Student: How can one small protein suit both a greasy helix and strands studded with glutamates? That is the problem posed by this DUF4352 domain-containing protein from Enhygromyxa salina.

Target: MKPVARRPSRIGNQLGNLVAVGALSLPLAAGGCGDPHYSAVRWPAHGDGVPAQPYSESAATGISLRAIAIEWEPDAVSIELEISNWAEAPLELEPGAILLAWAELEYAPEPPGPYEPARPEIIEVPGGESALTELRYHLSRPLEREGARLIVRASSRGGVAIVDLPQLEIPGAH

Starting minibinder: MIRILELRGSRNRDYWFFRLVLEDDDGREYPIRIYLIIEDGKLYIRIYEKIRGRNYPLDLFIFDI

A model of the two together, with the target as the first chain:
Amino acid sequence: MKPVARRPSRIGNQLGNLVAVGALSLPLAAGGCGDPHYSAVRWPAHGDGVPAQPYSESAATGISLRAIAIEWEPDAVSIELEISNWAEAPLELEPGAILLAWAELEYAPEPPGPYEPARPEIIEVPGGESALTELRYHLSRPLEREGARLIVRASSRGGVAIVDLPQLEIPGAH
Amino acid sequence: MIRILELRGSRNRDYWFFRLVLEDDDGREYPIRIYLIIEDGKLYIRIYEKIRGRNYPLDLFIFDI
């Protein structure tokens, strides 16, 4: 049985208003600057106490990884990943080749579910910018004690494969 | 009242992705994901609530462009 996924009138009305405003506003902002990307805005409902997010960077490649959100389930771990490109050249990578190494196995991300949008085959991150991607890994048991590691297997700049990419530690649920 | 706790976005080729987290007066959080996709001369705005790591559809808007 699914928990109550349908939030009736109240949240739906607020979301509808927000989406209408967002839909009208996004073309103006996006169209004015070419390839618009923007950072998250976090309202101060949490004050300055934003929890630490797993982070890793490689000065040699100019790439950093940050797990903005991690959700631990009995049969999966879901990660929202921020990929930042600090170099000038655009970074290309394959989200389906971001592997989770855990318990001496490597897991590819699940394909999107039947109602979810298709995952792009390639993410392009312009120089000096960041991109977000959603990843979910099906596991035979919960990720509880030992941590895992995210490994980016396929990335390039200008058609040249990048080596020595940062890896990102993903903690187990405690 | 509904508050916006977080709004982040990024673009990938033919779509924009937005991470949105809403909070109601009771402090309950609603993680929302929004995809703006351009395909076949149309703009699709797909809105999801994320529940236990999976996206479930809330709404869809389609515009000709």

Tutor: It must reconcile burying hydrocarbon with satisfying charges. Every structure and binding outcome we discuss is computed rather than measured.

Student: In the binder, R3 has no steady contact and L22 grazes target L18. Is binding impaired by R3K with L22I?

Tutor: Not at all; predicted binding is enhanced, and both carry forward. The pose shifts, I22 packs against target I11 and L15, and binder R13 pairs with target E124. K3 stays unengaged, so better hydrophobic fit is plausible, though neither substitution is isolated.

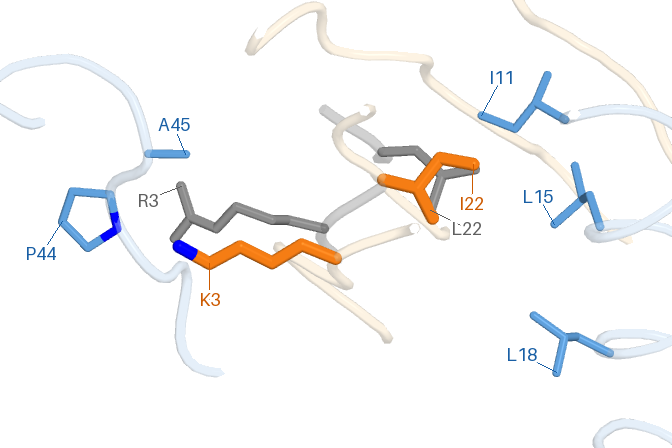
L22I and R3K with target I11, L15 and L18; old side chains are gray, new ones orange and target residues blue. Only one of the repeated predictions is pictured each time, with dashes for its possible hydrogen bonds; the discussion ignores those that don't recur across predictions.

Student: Binder R8 touches target I68 and pairs with E82; binder F17 rests on target L132 and E134. Does R8K with F17L hurt?

Tutor: Yes, predicted binding suffers greatly, with no reliable pose. Shortening the cation or losing the ring may loosen the hold on the target's strands.

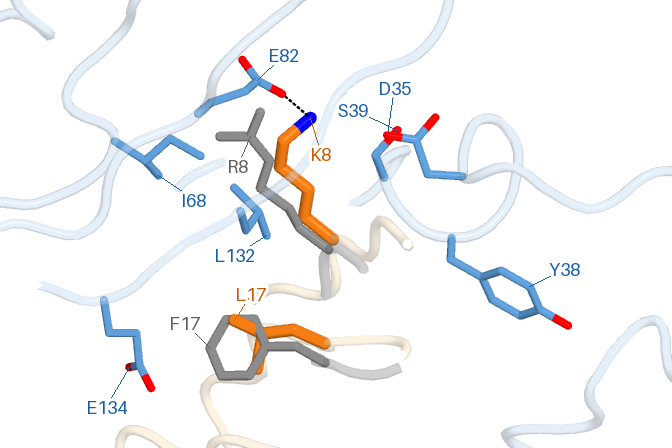
R8K and F17L with target I68, E82, L132 and E134.

Student: Binder I47 contacts target V19, while D59 lacks a steady partner. Would adopting I47Y and D59Q improve the binder?

Tutor: No, a large predicted setback, with placement uncertain. Tyrosine may be too bulky against the helix.

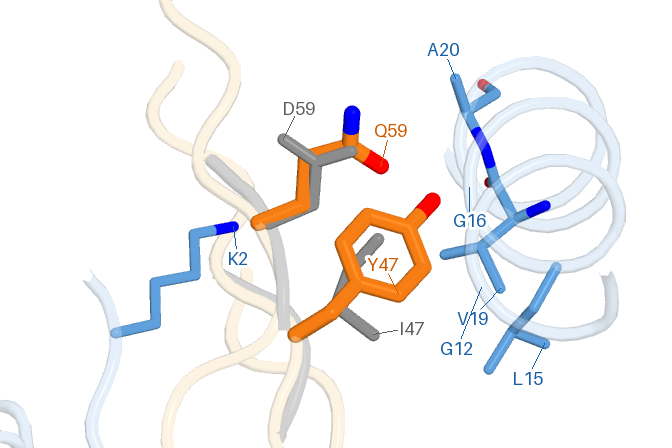
I47Y and D59Q overlaid on the earlier pose, with target L15 and V19.

Student: Binder L58 and F63 brush target L15 and L24, respectively. Is binding impaired by L58K with F63M?

Tutor: Yes, severely in the prediction, which finds no dependable pose. A charge may suit that greasy surface poorly, but such light contacts explain little.

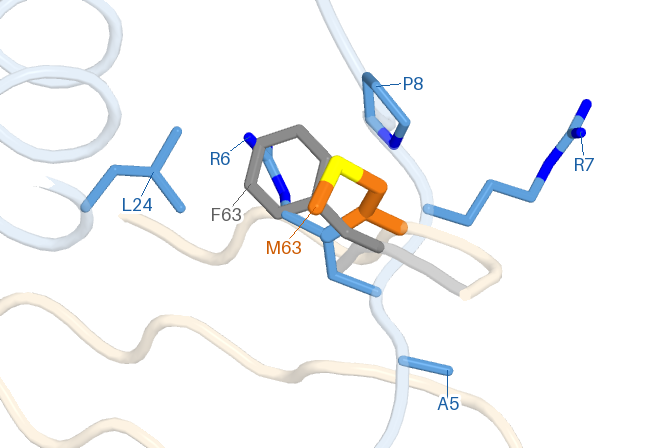
F63M with target R7 and L24.

Student: Binder L5 skims target V41 and R42, I45 meets target A23, and R54 pairs with target E110 while lying against positive R136. Do L5I, I45V and R54A hurt?

Tutor: Yes, modelled binding is far worse, and the pose unresolved. Losing the salt bridge or trimming the helix contact could be responsible.

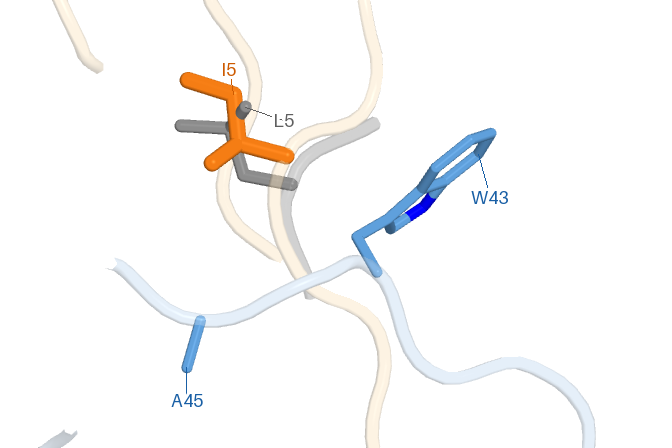
L5I with target W43 and A45.

Student: Binder P57 rests against target P3 and Y115. Would P57N improve on the best design so far?

Tutor: No, a major computed setback, without a trustworthy pose. Proline's nonpolar ring or backbone restraint probably matters.

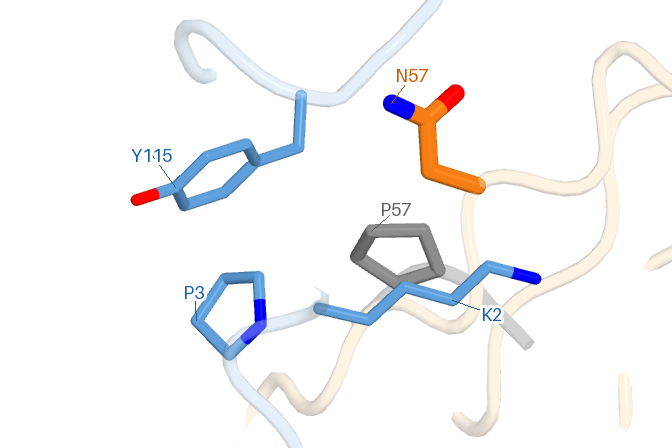
P57N overlaid on the earlier pose, with target P3 and Y115.

Student: Binder L5 still skims target V41 and R42, and I37 contacts target P117. Is binding impaired by L5E with I37V?

Tutor: Yes, predicted binding falls sharply, and no clear pose emerges. Added charge or reduced packing might explain it.

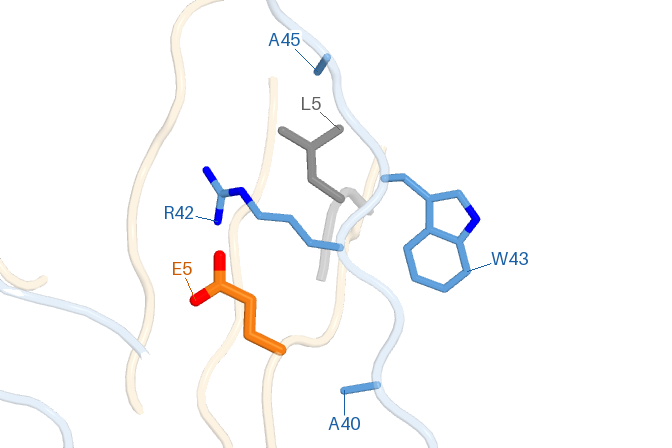
L5E overlaid on the earlier pose, with target R42 and W43.

Student: This step combines L5Y, R8V and L58Y. Both binder leucines touch lightly, while R8 engages target I68 and E82. Does it hurt?

Tutor: Yes, greatly in the prediction, leaving placement doubtful. Valine cannot form that salt bridge, though either tyrosine could also crowd the interface.

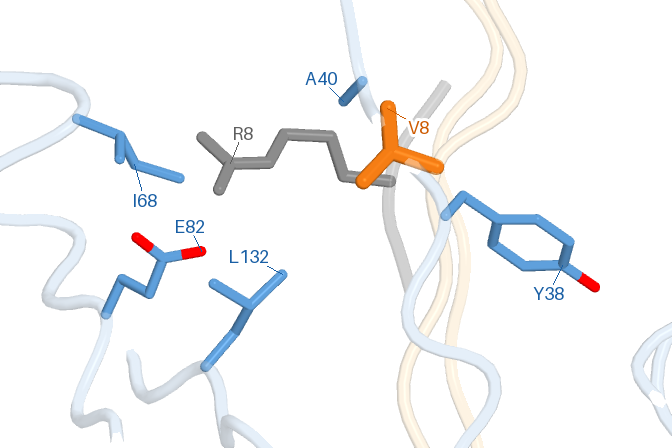
R8V overlaid on the earlier pose, with target I68 and E82.

Student: Binder N12 touches target I123 and hydrogen-bonds to the flanking backbone; Y15 and I34 contact target P120 and V19. Would N12D, Y15M and I34V be an improvement?

Tutor: No, a lateral change in predicted binding, so none is kept. All three retain their packing, which may suffice, although N12's hydrogen bonds disappear.

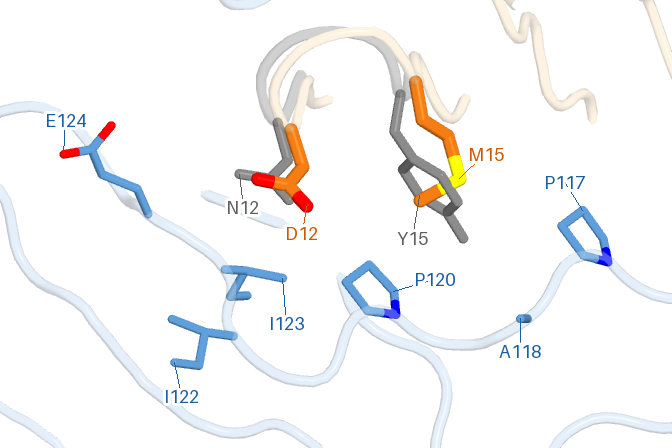
N12D and Y15M with target P120 and I123.

Student: Is binding impaired by Y15R alone, replacing the ring against target P120?

Tutor: No, it's predicted to be enhanced, and the substitution stays. R15 retains that packing and hydrogen-bonds to the backbone of target A118. Its long stem and polar tip probably serve both roles.

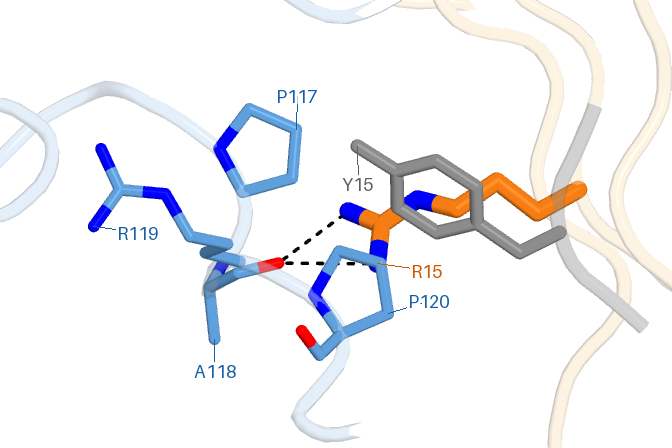
Y15R with target A118 and P120.

Student: Binder R46 leans on target P117. Does R46T hurt?

Tutor: No, modelled binding is essentially unchanged, and R46 stays. Threonine makes no steady contact, suggesting this packing is dispensable.

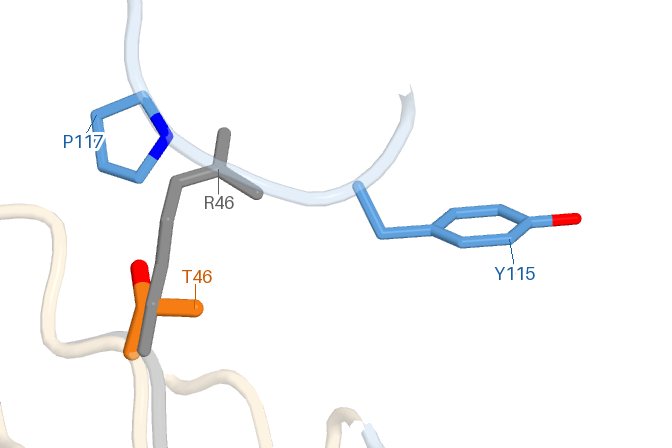
R46T with target Y115 and P117.

Student: Binder E29 has no steady partner; N55 lies against target E116 and hydrogen-bonds to it and E134. Would E29R with N55L improve things?

Tutor: No, the prediction moves sideways, and neither is kept. L55 packs against target E116 and P117, with its backbone bonding to E116. That may merely offset lost contacts, including hydrogen bonds to target E134.

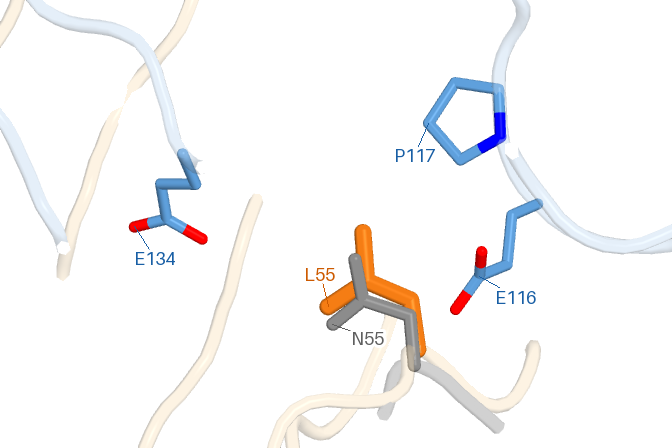
N55L with target E116, P117 and E134.

Student: Binder L7 grazes target V41, G9 grazes target S39, A40 and L132, and N55 holds its glutamates. Is binding impaired by L7F, G9S and N55L?

Tutor: Not at all; computed binding is enhanced, and all three carry forward. The pose shifts and L55 repeats its contacts, while F7 and S9 only brush target V19 and L132. The previous step hints that these two contribute, but their contacts don't explain the gain.

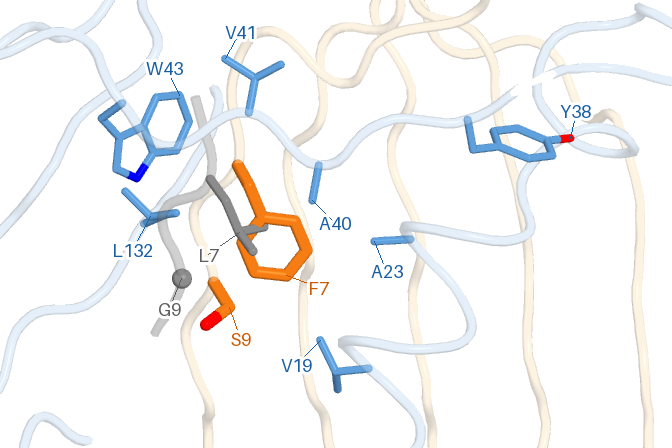
L7F and G9S with target V19, V41 and L132.

Student: With binder F7 brushing target V19 and L55 against target E116 and P117, does F7L with L55R hurt?

Tutor: Yes, predicted binding is much worse, although R55 gains salt bridges to target E116 and E134 in a shifted pose. Perhaps losing the ring outweighs them, or the charges cost too much to dehydrate.

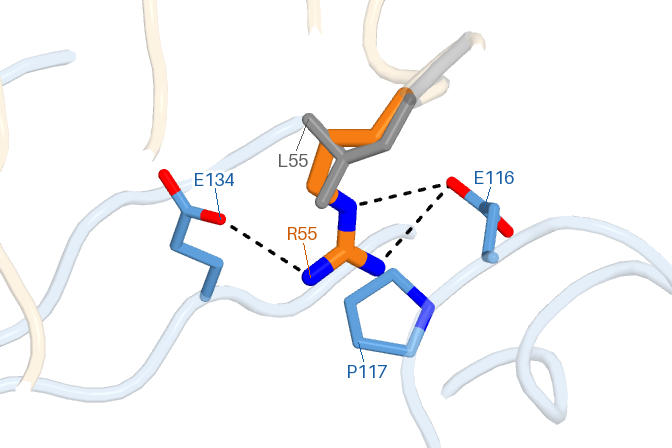
L55R with target E116 and E134, the old binder overlaid on the new pose.

Student: Binder F7 brushes target V19, F18 packs against it, and R13 pairs with target E92 and E124. Would F7L, R13E and F18V improve the binder?

Tutor: No, a large predicted setback, lacking a credible pose. Glutamate probably repels those acids, and smaller hydrophobic groups may leave gaps.

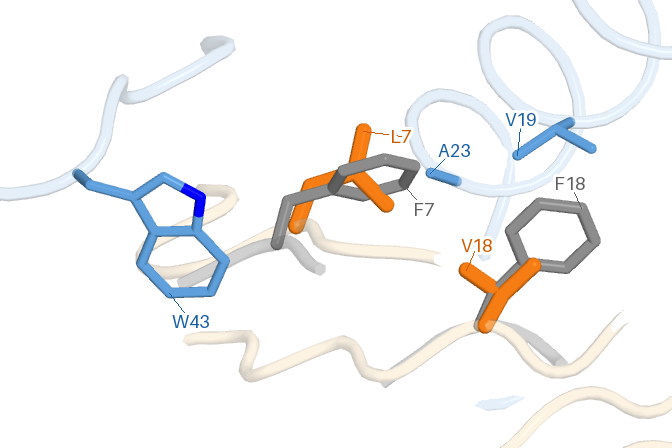
F7L and F18V overlaid on the earlier pose, with target V19, A23 and W43.

Student: Binder P57 now rests on target Y115 alone. Is binding impaired by P57N in this background?

Tutor: Yes, heavily, by the prediction. The pose shifts and N57 finds no steady partner, again suggesting that proline supplies useful packing or rigidity.

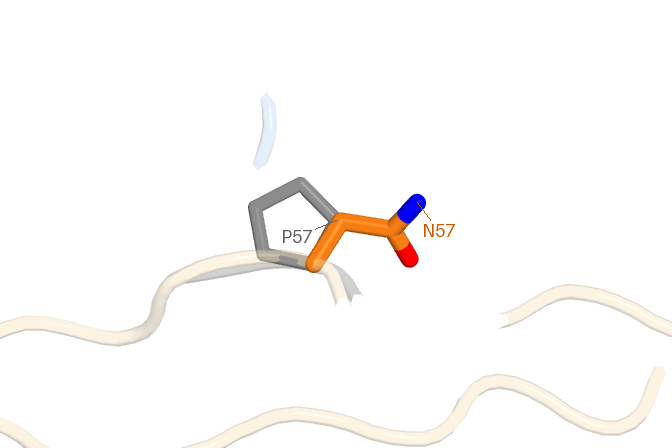
P57N, with the old binder overlaid on the new pose.

Student: Neither binder L20 nor P31 steadily touches the target. Does L20Y with P31R hurt?

Tutor: No, it helps predicted binding, and both stay. Y20 packs against target L18 and hydrogen-bonds to the backbone of L18 and G22, while R31 forms a salt bridge with target E71. The pose shifts, pairing the backbones of binder L5 and target W43. Either substitution may help by reaching previously unused partners.

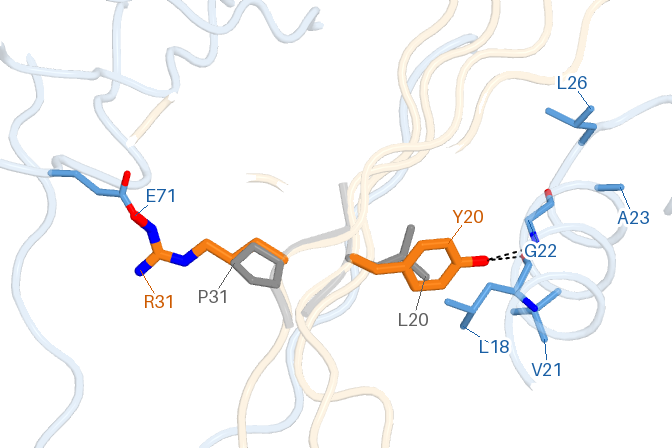
L20Y and P31R with target L18, G22 and E71.

Student: Which design is best overall?

Tutor: That last one, carrying R3K, L7F, G9S, Y15R, L20Y, L22I, P31R and N55L. Its predicted binding is far better than the start's, and its interface is modelled with confidence.

Final design: MIKILEFRSSRNRDRWFFRYVIEDDDGREYRIRIYLIIEDGKLYIRIYEKIRGRLYPLDLFIFDI

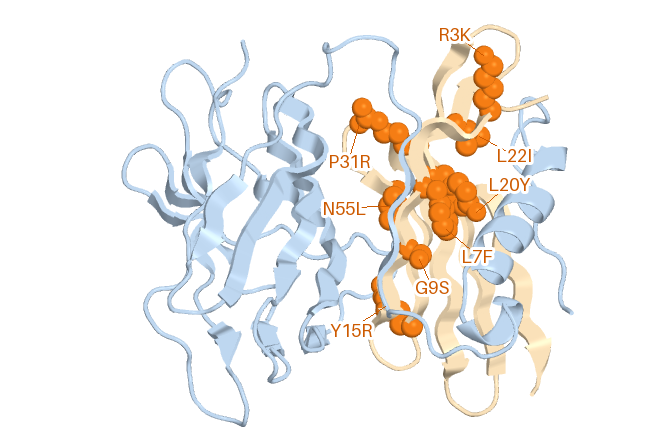
The final complex, with the target pale blue, the binder pale orange and changed side chains as orange spheres.

Student: So what does this target want?

Tutor: The predictions favor a binder strand whose positions 5, 7, 9 and 11 pair with the backbone of target W43, V41, S39 and H37. Against the target helix, they favor aromatic F7, F18 and Y20, the last also offering a hydroxyl, and isoleucines at binder positions 22, 45 and 47.

The acidic strands suit long cations: binder R8 at target E82, R31 at target E71, and R19, R33 and K50 at target E80 and E134, with R13 reaching target E124. Binder F17 covers target L132. Along the target loop from Y115 to P120, the predictions favor nonpolar binder L55 and P57, plus R15 donating a hydrogen bond.

The clearest thing to avoid is asparagine at binder position 57. Shortening R8, reversing R13's charge, enlarging I47, shrinking the phenylalanines and replacing L5 or L58 also look unfavorable, though those warnings come only from combined substitutions.